Antibody mutations at the surface of a BrnT family toxin

The surface this antibody Fv covers is a tyrosine-rich stretch of β-strands, together with neighbouring loops and helices, on a BrnT family toxin from an Acidobacteriota bacterium. All structures and outcomes here are model predictions, and none has been checked by experiment.

Target sequence: MFRWDESKREKVIAEHGVDFAGIEDVFDDPFGVYYDDFNHSGEEMRYAVIGKTARYGLVILIFSAQGEEIRFITARRAEKWMVKKYERQRKRY

Starting design: VH: QVQLVQSGAEVKKPGASVKVSCKASGYNLELYNIHWVRQAPGQGLEWMGWIKMLTRLTNFAQIFQGRVTLTRDTSISTAYMDLNRLKSDDTAVYYCARTSLLQNSEAAYAMDVWGAGTTVTVSS VL: DIQMTQSPSSLSASVGDRVTITCQASQDISNYLNWYQQQPGKAPKLLIYDMSNLYTGVPSRFSGSGSGTDFTFTISSLQPEDIGTYYCQQYSLKSTFGGGTKLEIK

H: and L: mark the antibody's heavy and light chains, each numbered sequentially; residues without a prefix belong to the target. Each trial mutates the baseline, the best design so far, and is compared with it. Mutations carry forward only when a trial becomes the baseline.

1. Q: H:Asn104 in CDR-H3 rests against Tyr35. Could H:Asn104 to Ile weaken the interaction with the target? A: Yes, it likely weakens it greatly. The model finds no reliable way to seat the antibody, so the new contacts are unknown. A branched, nonpolar side chain may be unsuited to this spot near Asp36.

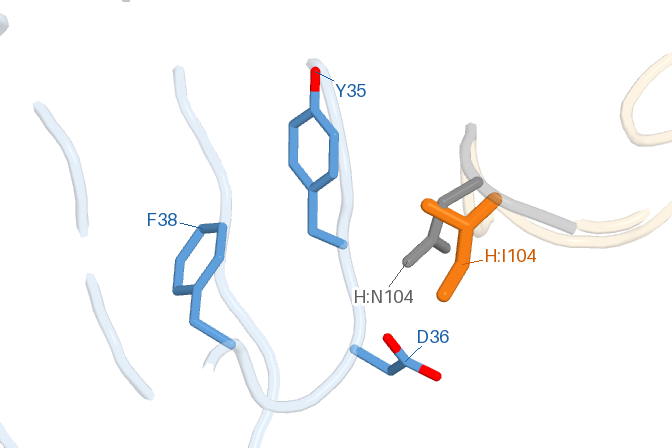
H:Asn104 to Ile near Tyr35, Asp36 and Phe38, with the old side chain gray, the new one orange and target residues blue. These views use one predicted model apiece and draw its polar contacts as dashes; the text follows the consensus of the predictions, so the two can differ.

2. Q: H:Leu31 in CDR-H1 packs against Tyr47, while H:Tyr109 in CDR-H3 hydrogen-bonds to Gln89 and leans on Arg92. Do H:Leu31 to Met and H:Tyr109 to His render the binder less effective? A: No, it is predicted to be far more effective, and this becomes the baseline. Methionine keeps the Tyr47 contact, and histidine both touches and hydrogen-bonds to Arg92. A flexible chain and a smaller ring may fit more easily, but this trial cannot divide the credit.

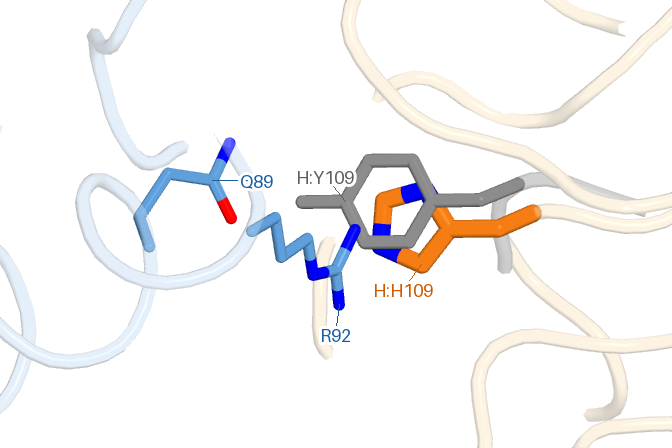
H:Tyr109 to His beside Gln89 and Arg92.

3. Q: H:Lys52 in CDR-H2 only grazes Asp29, Pro30 and Tyr34. H:Lys52 to Arg: good idea or bad idea for binding? A: Good idea; predicted affinity rises, and this becomes the baseline. Arginine hydrogen-bonds to the backbone of Pro30, although H:His109 stops packing against Arg92. The longer side chain, with its broad hydrogen-bonding tip, probably reaches this loop better than lysine does.

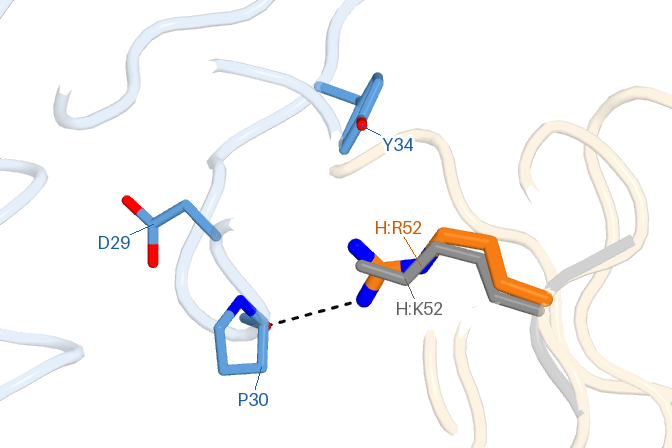
H:Lys52 to Arg among Asp29, Pro30 and Tyr34.

4. Q: H:Thr55 in CDR-H2 sits against Phe27, and L:Lys94 in CDR-L3 has no lasting target contact. Could H:Thr55 to Ser with L:Lys94 to Arg weaken the interaction? A: Unlikely; it should stay similar. Serine still touches Phe27 and hydrogen-bonds to its backbone, while L:Arg94 stays free. H:Arg52 gains a bond to the Asp29 backbone and H:His109 packs against Arg92 again, but L:Ser92 leaves Tyr93. These small shifts may cancel out.

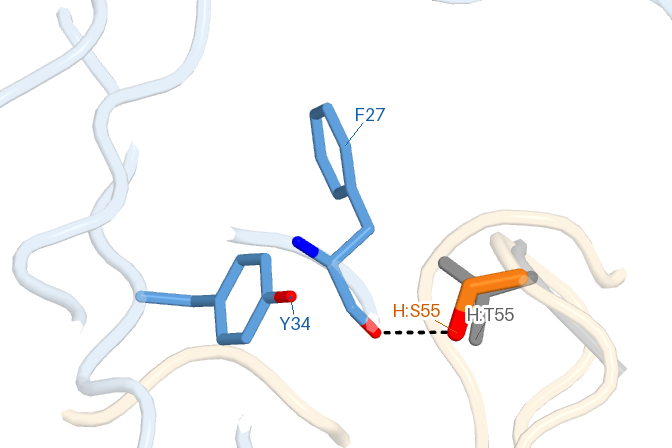
H:Thr55 to Ser near Phe27 and Tyr34.

5. Q: L:Leu93 in CDR-L3 nestles against Pro30, Phe31 and Tyr93, with a backbone hydrogen bond to Tyr93. Does L:Leu93 to Tyr render the binder less effective? A: Yes, the model predicts it is less effective. The leucine's packing disappears, leaving backbone bonds from L:Tyr93 to Arg92 and from L:Ser92 to Tyr93. The larger, flat ring probably cannot settle where leucine does.

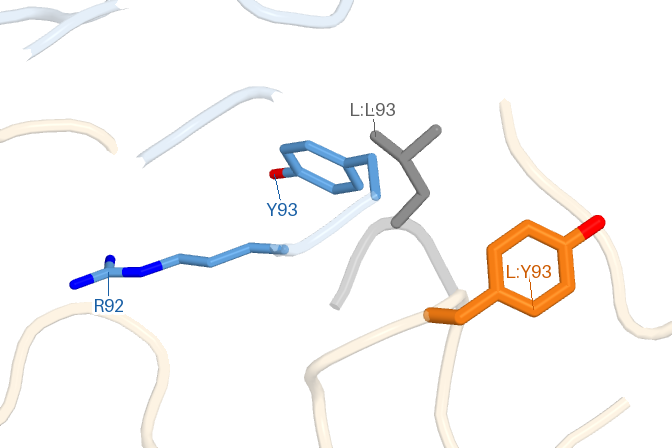
L:Leu93 to Tyr near Arg92 and Tyr93, with the old binder laid onto the new pose.

6. Q: H:Leu102 in CDR-H3 lies against Tyr34, Tyr35, Asp36 and Tyr47, and L:Leu93 against Pro30, Phe31 and Tyr93. H:Leu102 to Tyr with L:Leu93 to Phe: good idea or bad idea? A: Bad idea; predicted binding drops sharply. H:Tyr102 loses Tyr34 and Tyr47, L:Phe93 merely brushes Tyr93, and L:Ser92 loses its packing there. Both rings may be too bulky, though their effects cannot be separated.

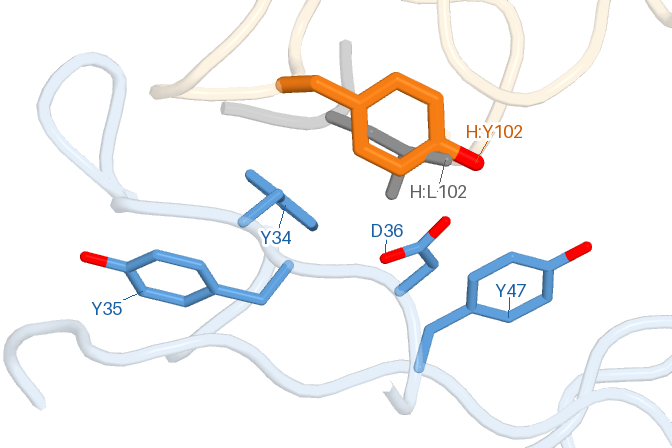
H:Leu102 to Tyr near Tyr34, Tyr35, Asp36 and Tyr47.

7. Q: H:Gln103 in CDR-H3 touches Val33 and Tyr35, pairs backbones with Tyr34 and hydrogen-bonds to Gln89; L:Tyr91 in CDR-L3 skims Arg92. Could H:Gln103 to Ile with L:Tyr91 to Gln weaken the interaction? A: Unlikely; it should stay similar. Isoleucine keeps Val33 and the backbone bond but gives up Tyr35 and Gln89, while L:Gln91 still skims Arg92. L:Leu93 loses Phe31, but Arg92 gains packing from H:His109 and a salt bridge with L:Asp50. These gains may offset the losses, and the backbone pairing evidently does not need glutamine.

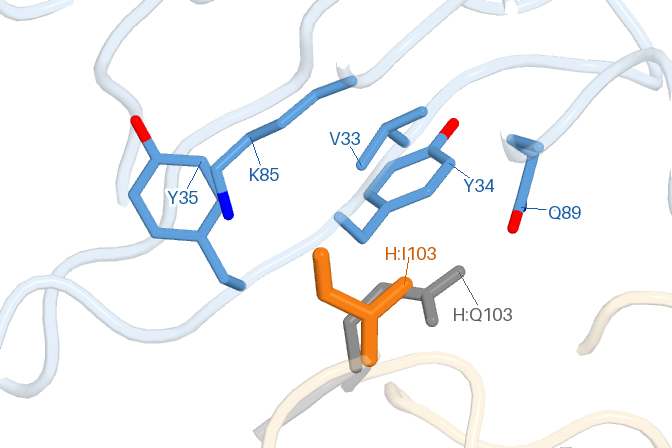
H:Gln103 to Ile near Val33, Tyr34, Tyr35 and Gln89.

8. Q: H:Arg56 in CDR-H2 makes no consistent target contact, and H:Leu101 in CDR-H3 packs against Tyr34. Do H:Arg56 to Tyr and H:Leu101 to Asp render the binder less effective? A: Yes, far less effective in the prediction. No dependable bound arrangement emerges. Replacing a nonpolar contact on Tyr34 with a negative charge is a plausible cause, but H:Tyr56 may also contribute.

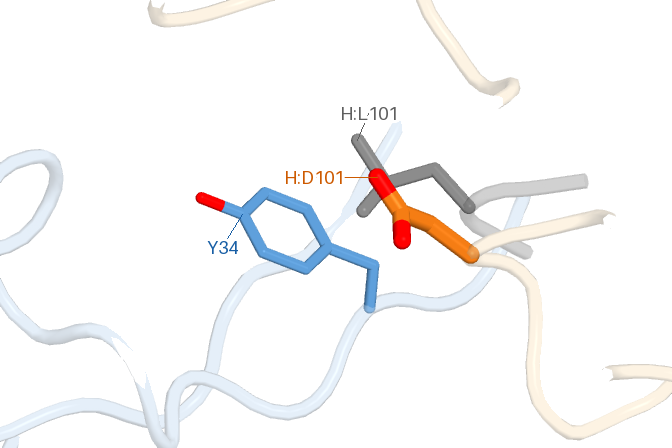
H:Leu101 to Asp beside Tyr34.

9. Q: H:Glu30 in CDR-H1 touches Ala65 and hydrogen-bonds to the backbone of Gly67. H:Glu30 to Leu: good idea or bad idea? A: Neither, really; predicted binding holds steady. Leucine keeps the Ala65 contact and drops the hydrogen bond. That bond may be worth little, or nonpolar packing may make up for it.

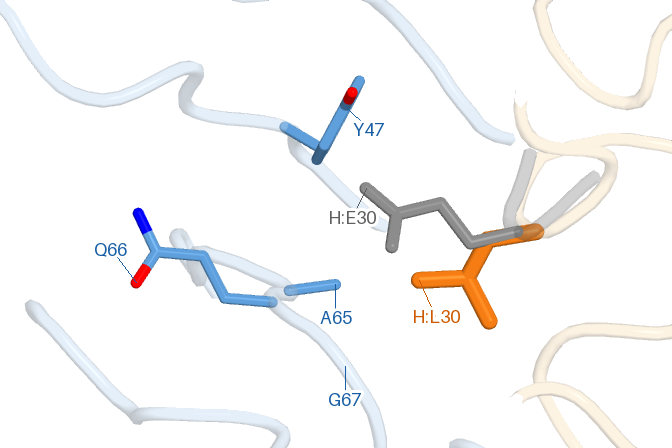
H:Glu30 to Leu near Tyr47, Ala65, Gln66 and Gly67.

10. Q: L:Lys94 has no regular partner on the target. Could L:Lys94 to Ile weaken the interaction? A: Unlikely; it should stay similar. Isoleucine finds no partner either, and H:Arg52 adds a bond to the Asp29 backbone. With lysine, arginine and isoleucine all tolerated, this side chain probably lies outside the working interface.

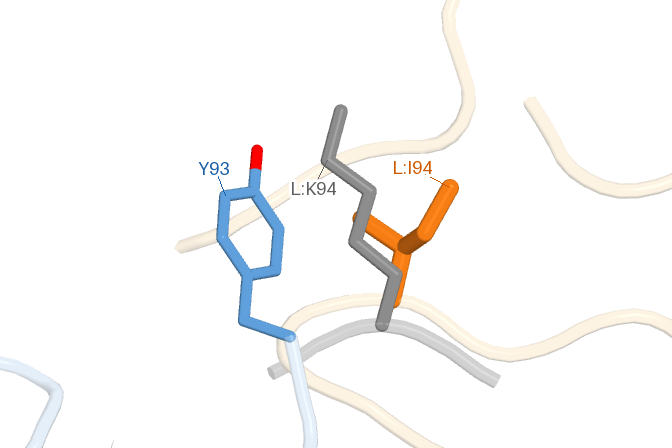
L:Lys94 to Ile, shown with the target's Tyr93.

11. Q: H:Leu102 contacts Tyr34, Tyr35, Asp36 and Tyr47, while L:Ile29 in CDR-L1 stays clear of the target. Do H:Leu102 to Ile and L:Ile29 to Leu render the binder less effective? A: No, it is predicted to be about equally effective. H:Ile102 keeps the same partners, and L:Leu29 stays clear. Both swaps preserve size and nonpolar character, which probably explains the tolerance.

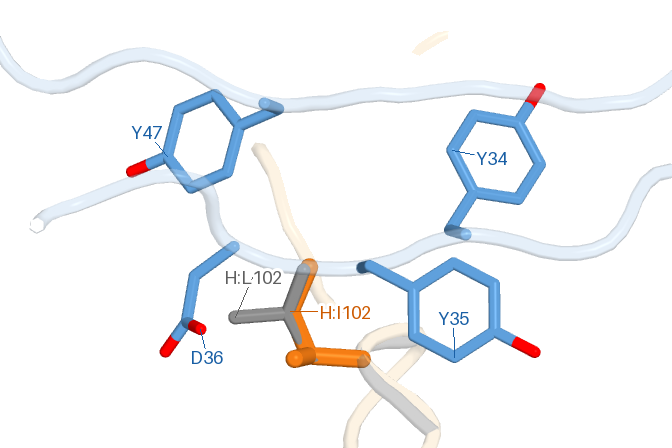
H:Leu102 to Ile among Tyr34, Tyr35, Asp36 and Tyr47.

12. Q: The baseline still has H:Leu102 on the strands and L:Ile29 out of contact. H:Leu102 to Ile with L:Ile29 to Val: good idea or bad idea? A: Neither; modelled binding holds steady. Isoleucine again reproduces the leucine's contacts, and valine makes no lasting ones. H:102 seems to accept either branching pattern in an aliphatic side chain of this size.

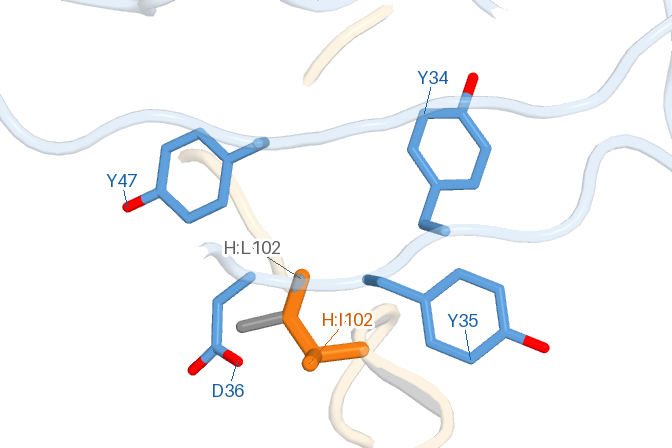
H:Leu102 to Ile, from the variant with L:Val29, among Tyr34, Tyr35, Asp36 and Tyr47.

13. Q: L:Tyr32 in CDR-L1 lies along Arg92, and L:Ser92 in CDR-L3 touches Tyr93. Could L:Tyr32 to Arg with L:Ser92 to Asp weaken the interaction? A: Unlikely; it should stay similar. L:Arg32 packs against Arg92 despite their like charges, while L:Asp92 falls out of contact. This edge of the interface seems forgiving, perhaps because water can screen charges there.

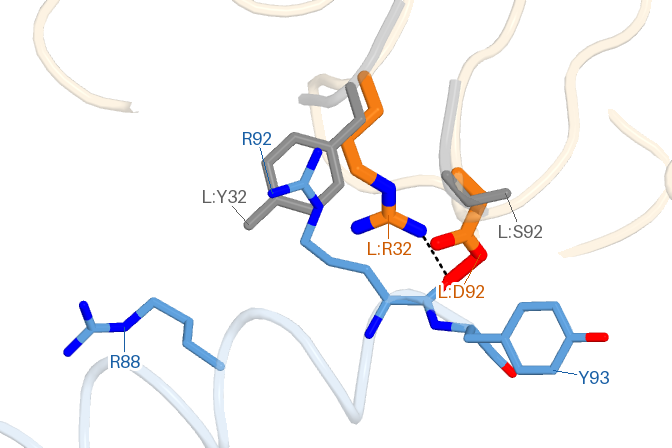
L:Tyr32 to Arg and L:Ser92 to Asp near Arg88, Arg92 and Tyr93.

14. Q: H:Met31 touches both Tyr34 and Tyr47 in the baseline. Does H:Met31 to Leu render the binder less effective? A: Yes, it is predicted to be less effective. Leucine keeps Tyr47 but loses Tyr34, probably because it lacks methionine's flexible reach. This lone reversal suggests that methionine supplies at least part of the gain in trial 2.

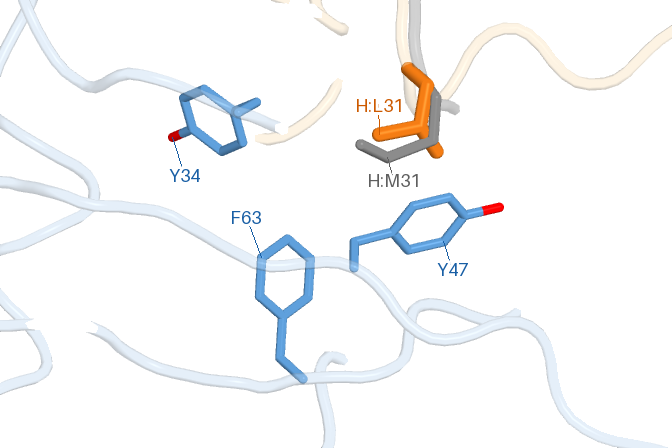
H:Met31 to Leu near Tyr34, Tyr47 and Phe63.

15. Q: L:Met51 in CDR-L2 has no stable target contact, and L:Leu93 meets Pro30, Phe31 and Tyr93. L:Met51 to Ala with L:Leu93 to Tyr: good idea or bad idea? A: Bad idea; predicted binding drops. Alanine stays out of contact. L:Tyr93 touches the target's Tyr93 and bonds backbone to backbone with Arg92, but misses Pro30 and Phe31, and L:Ser92 loses its packing. Since the tyrosine mutation also falls short alone in trial 5, it is the likely cause.

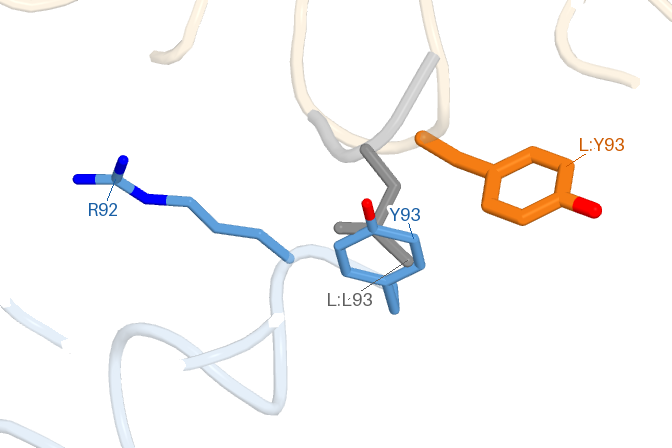
L:Leu93 to Tyr near Arg92 and Tyr93, with the old binder overlaid on the new pose.

16. Q: H:Arg52 hydrogen-bonds to the Pro30 backbone, and L:Ser92 rests on Tyr93. Could H:Arg52 to Ile with L:Ser92 to Leu weaken the interaction? A: Yes, it likely weakens it greatly. Isoleucine cannot make arginine's bond and loses contact, while L:Leu92 only grazes Lys91. Next door, L:Leu93 stops packing against Pro30, Phe31 and Tyr93. The lost bond, crowding in CDR-L3 or both could be responsible.

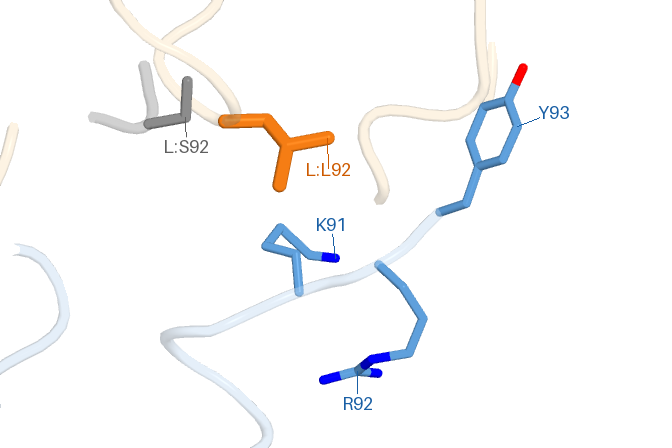
L:Ser92 to Leu near Lys91, Arg92 and Tyr93.

17. Q: H:Arg56 has no settled target contact, and L:Ser92 touches Tyr93. Do H:Arg56 to Asp and L:Ser92 to Gly render the binder less effective? A: No, it is predicted to be about equally effective. Aspartate stays free, and glycine just brushes Arg92 and Tyr93. Neither the positive charge at H:56 nor the serine side chain at L:92 appears essential.

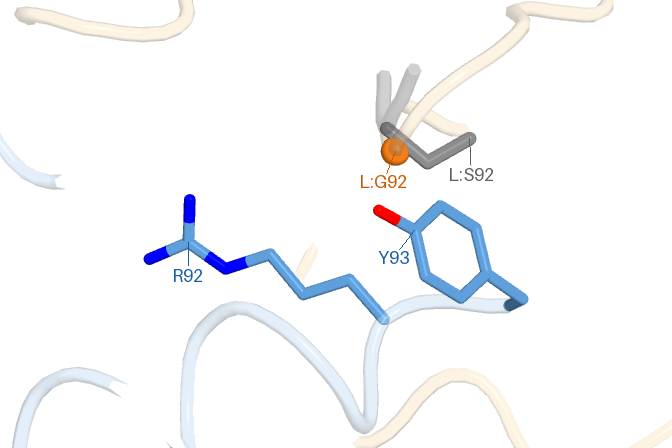
L:Ser92 to Gly near Arg92 and Tyr93.

The best design overall is the one from trial 3, carrying H:Leu31 to Met, H:Lys52 to Arg and H:Tyr109 to His. It is predicted to bind far better than the starting design, and its interface is modelled with confidence.

Final design: VH: QVQLVQSGAEVKKPGASVKVSCKASGYNLEMYNIHWVRQAPGQGLEWMGWIRMLTRLTNFAQIFQGRVTLTRDTSISTAYMDLNRLKSDDTAVYYCARTSLLQNSEAAHAMDVWGAGTTVTVSS VL: DIQMTQSPSSLSASVGDRVTITCQASQDISNYLNWYQQQPGKAPKLLIYDMSNLYTGVPSRFSGSGSGTDFTFTISSLQPEDIGTYYCQQYSLKSTFGGGTKLEIK

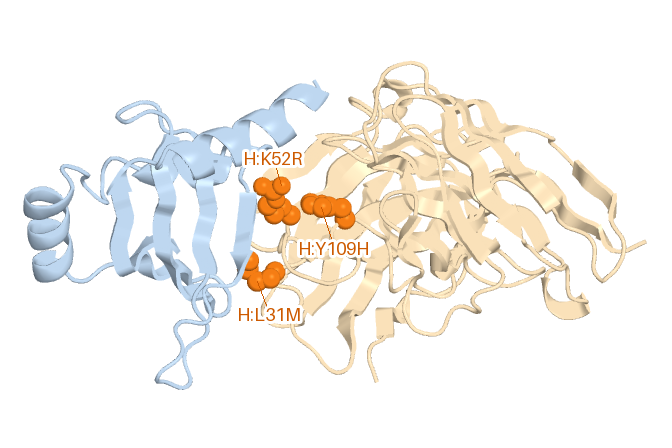
The whole final complex, with the target pale blue, the binder pale orange and the side chains that differ from the start as orange spheres.

What does this target want from a binder? On the strands, the predictions favor flexible or aliphatic side chains against the tyrosines: methionine at H:31 spanning Tyr34 and Tyr47, leucine at H:101, and leucine or isoleucine at H:102. H:103 pairs its backbone with Tyr34, and polar H:Asn104 packs against Tyr35 and hydrogen-bonds to Asp36.

At the Pro30 loop, they favor arginine at H:52 to reach the backbone, and leucine at L:93 to fit among Pro30, Phe31 and Tyr93. Histidine at H:109 belongs to the best design, but its own contribution is unresolved. Other contacts go untested, including H:Leu54 against Phe27, Tyr34, Phe63 and Ile70, and the framework residues H:Arg72 and H:Thr74 with Glu68. There appears to be more freedom at H:30, H:55, L:32 and L:94.

The predictions argue most directly against isoleucine at H:104, tyrosine at L:93 and leucine at H:31. Tyrosine at H:102, phenylalanine at L:93, aspartate at H:101, tyrosine at H:56, isoleucine at H:52 and leucine at L:92 also call for caution, though each appears only as half of a poorly performing pair.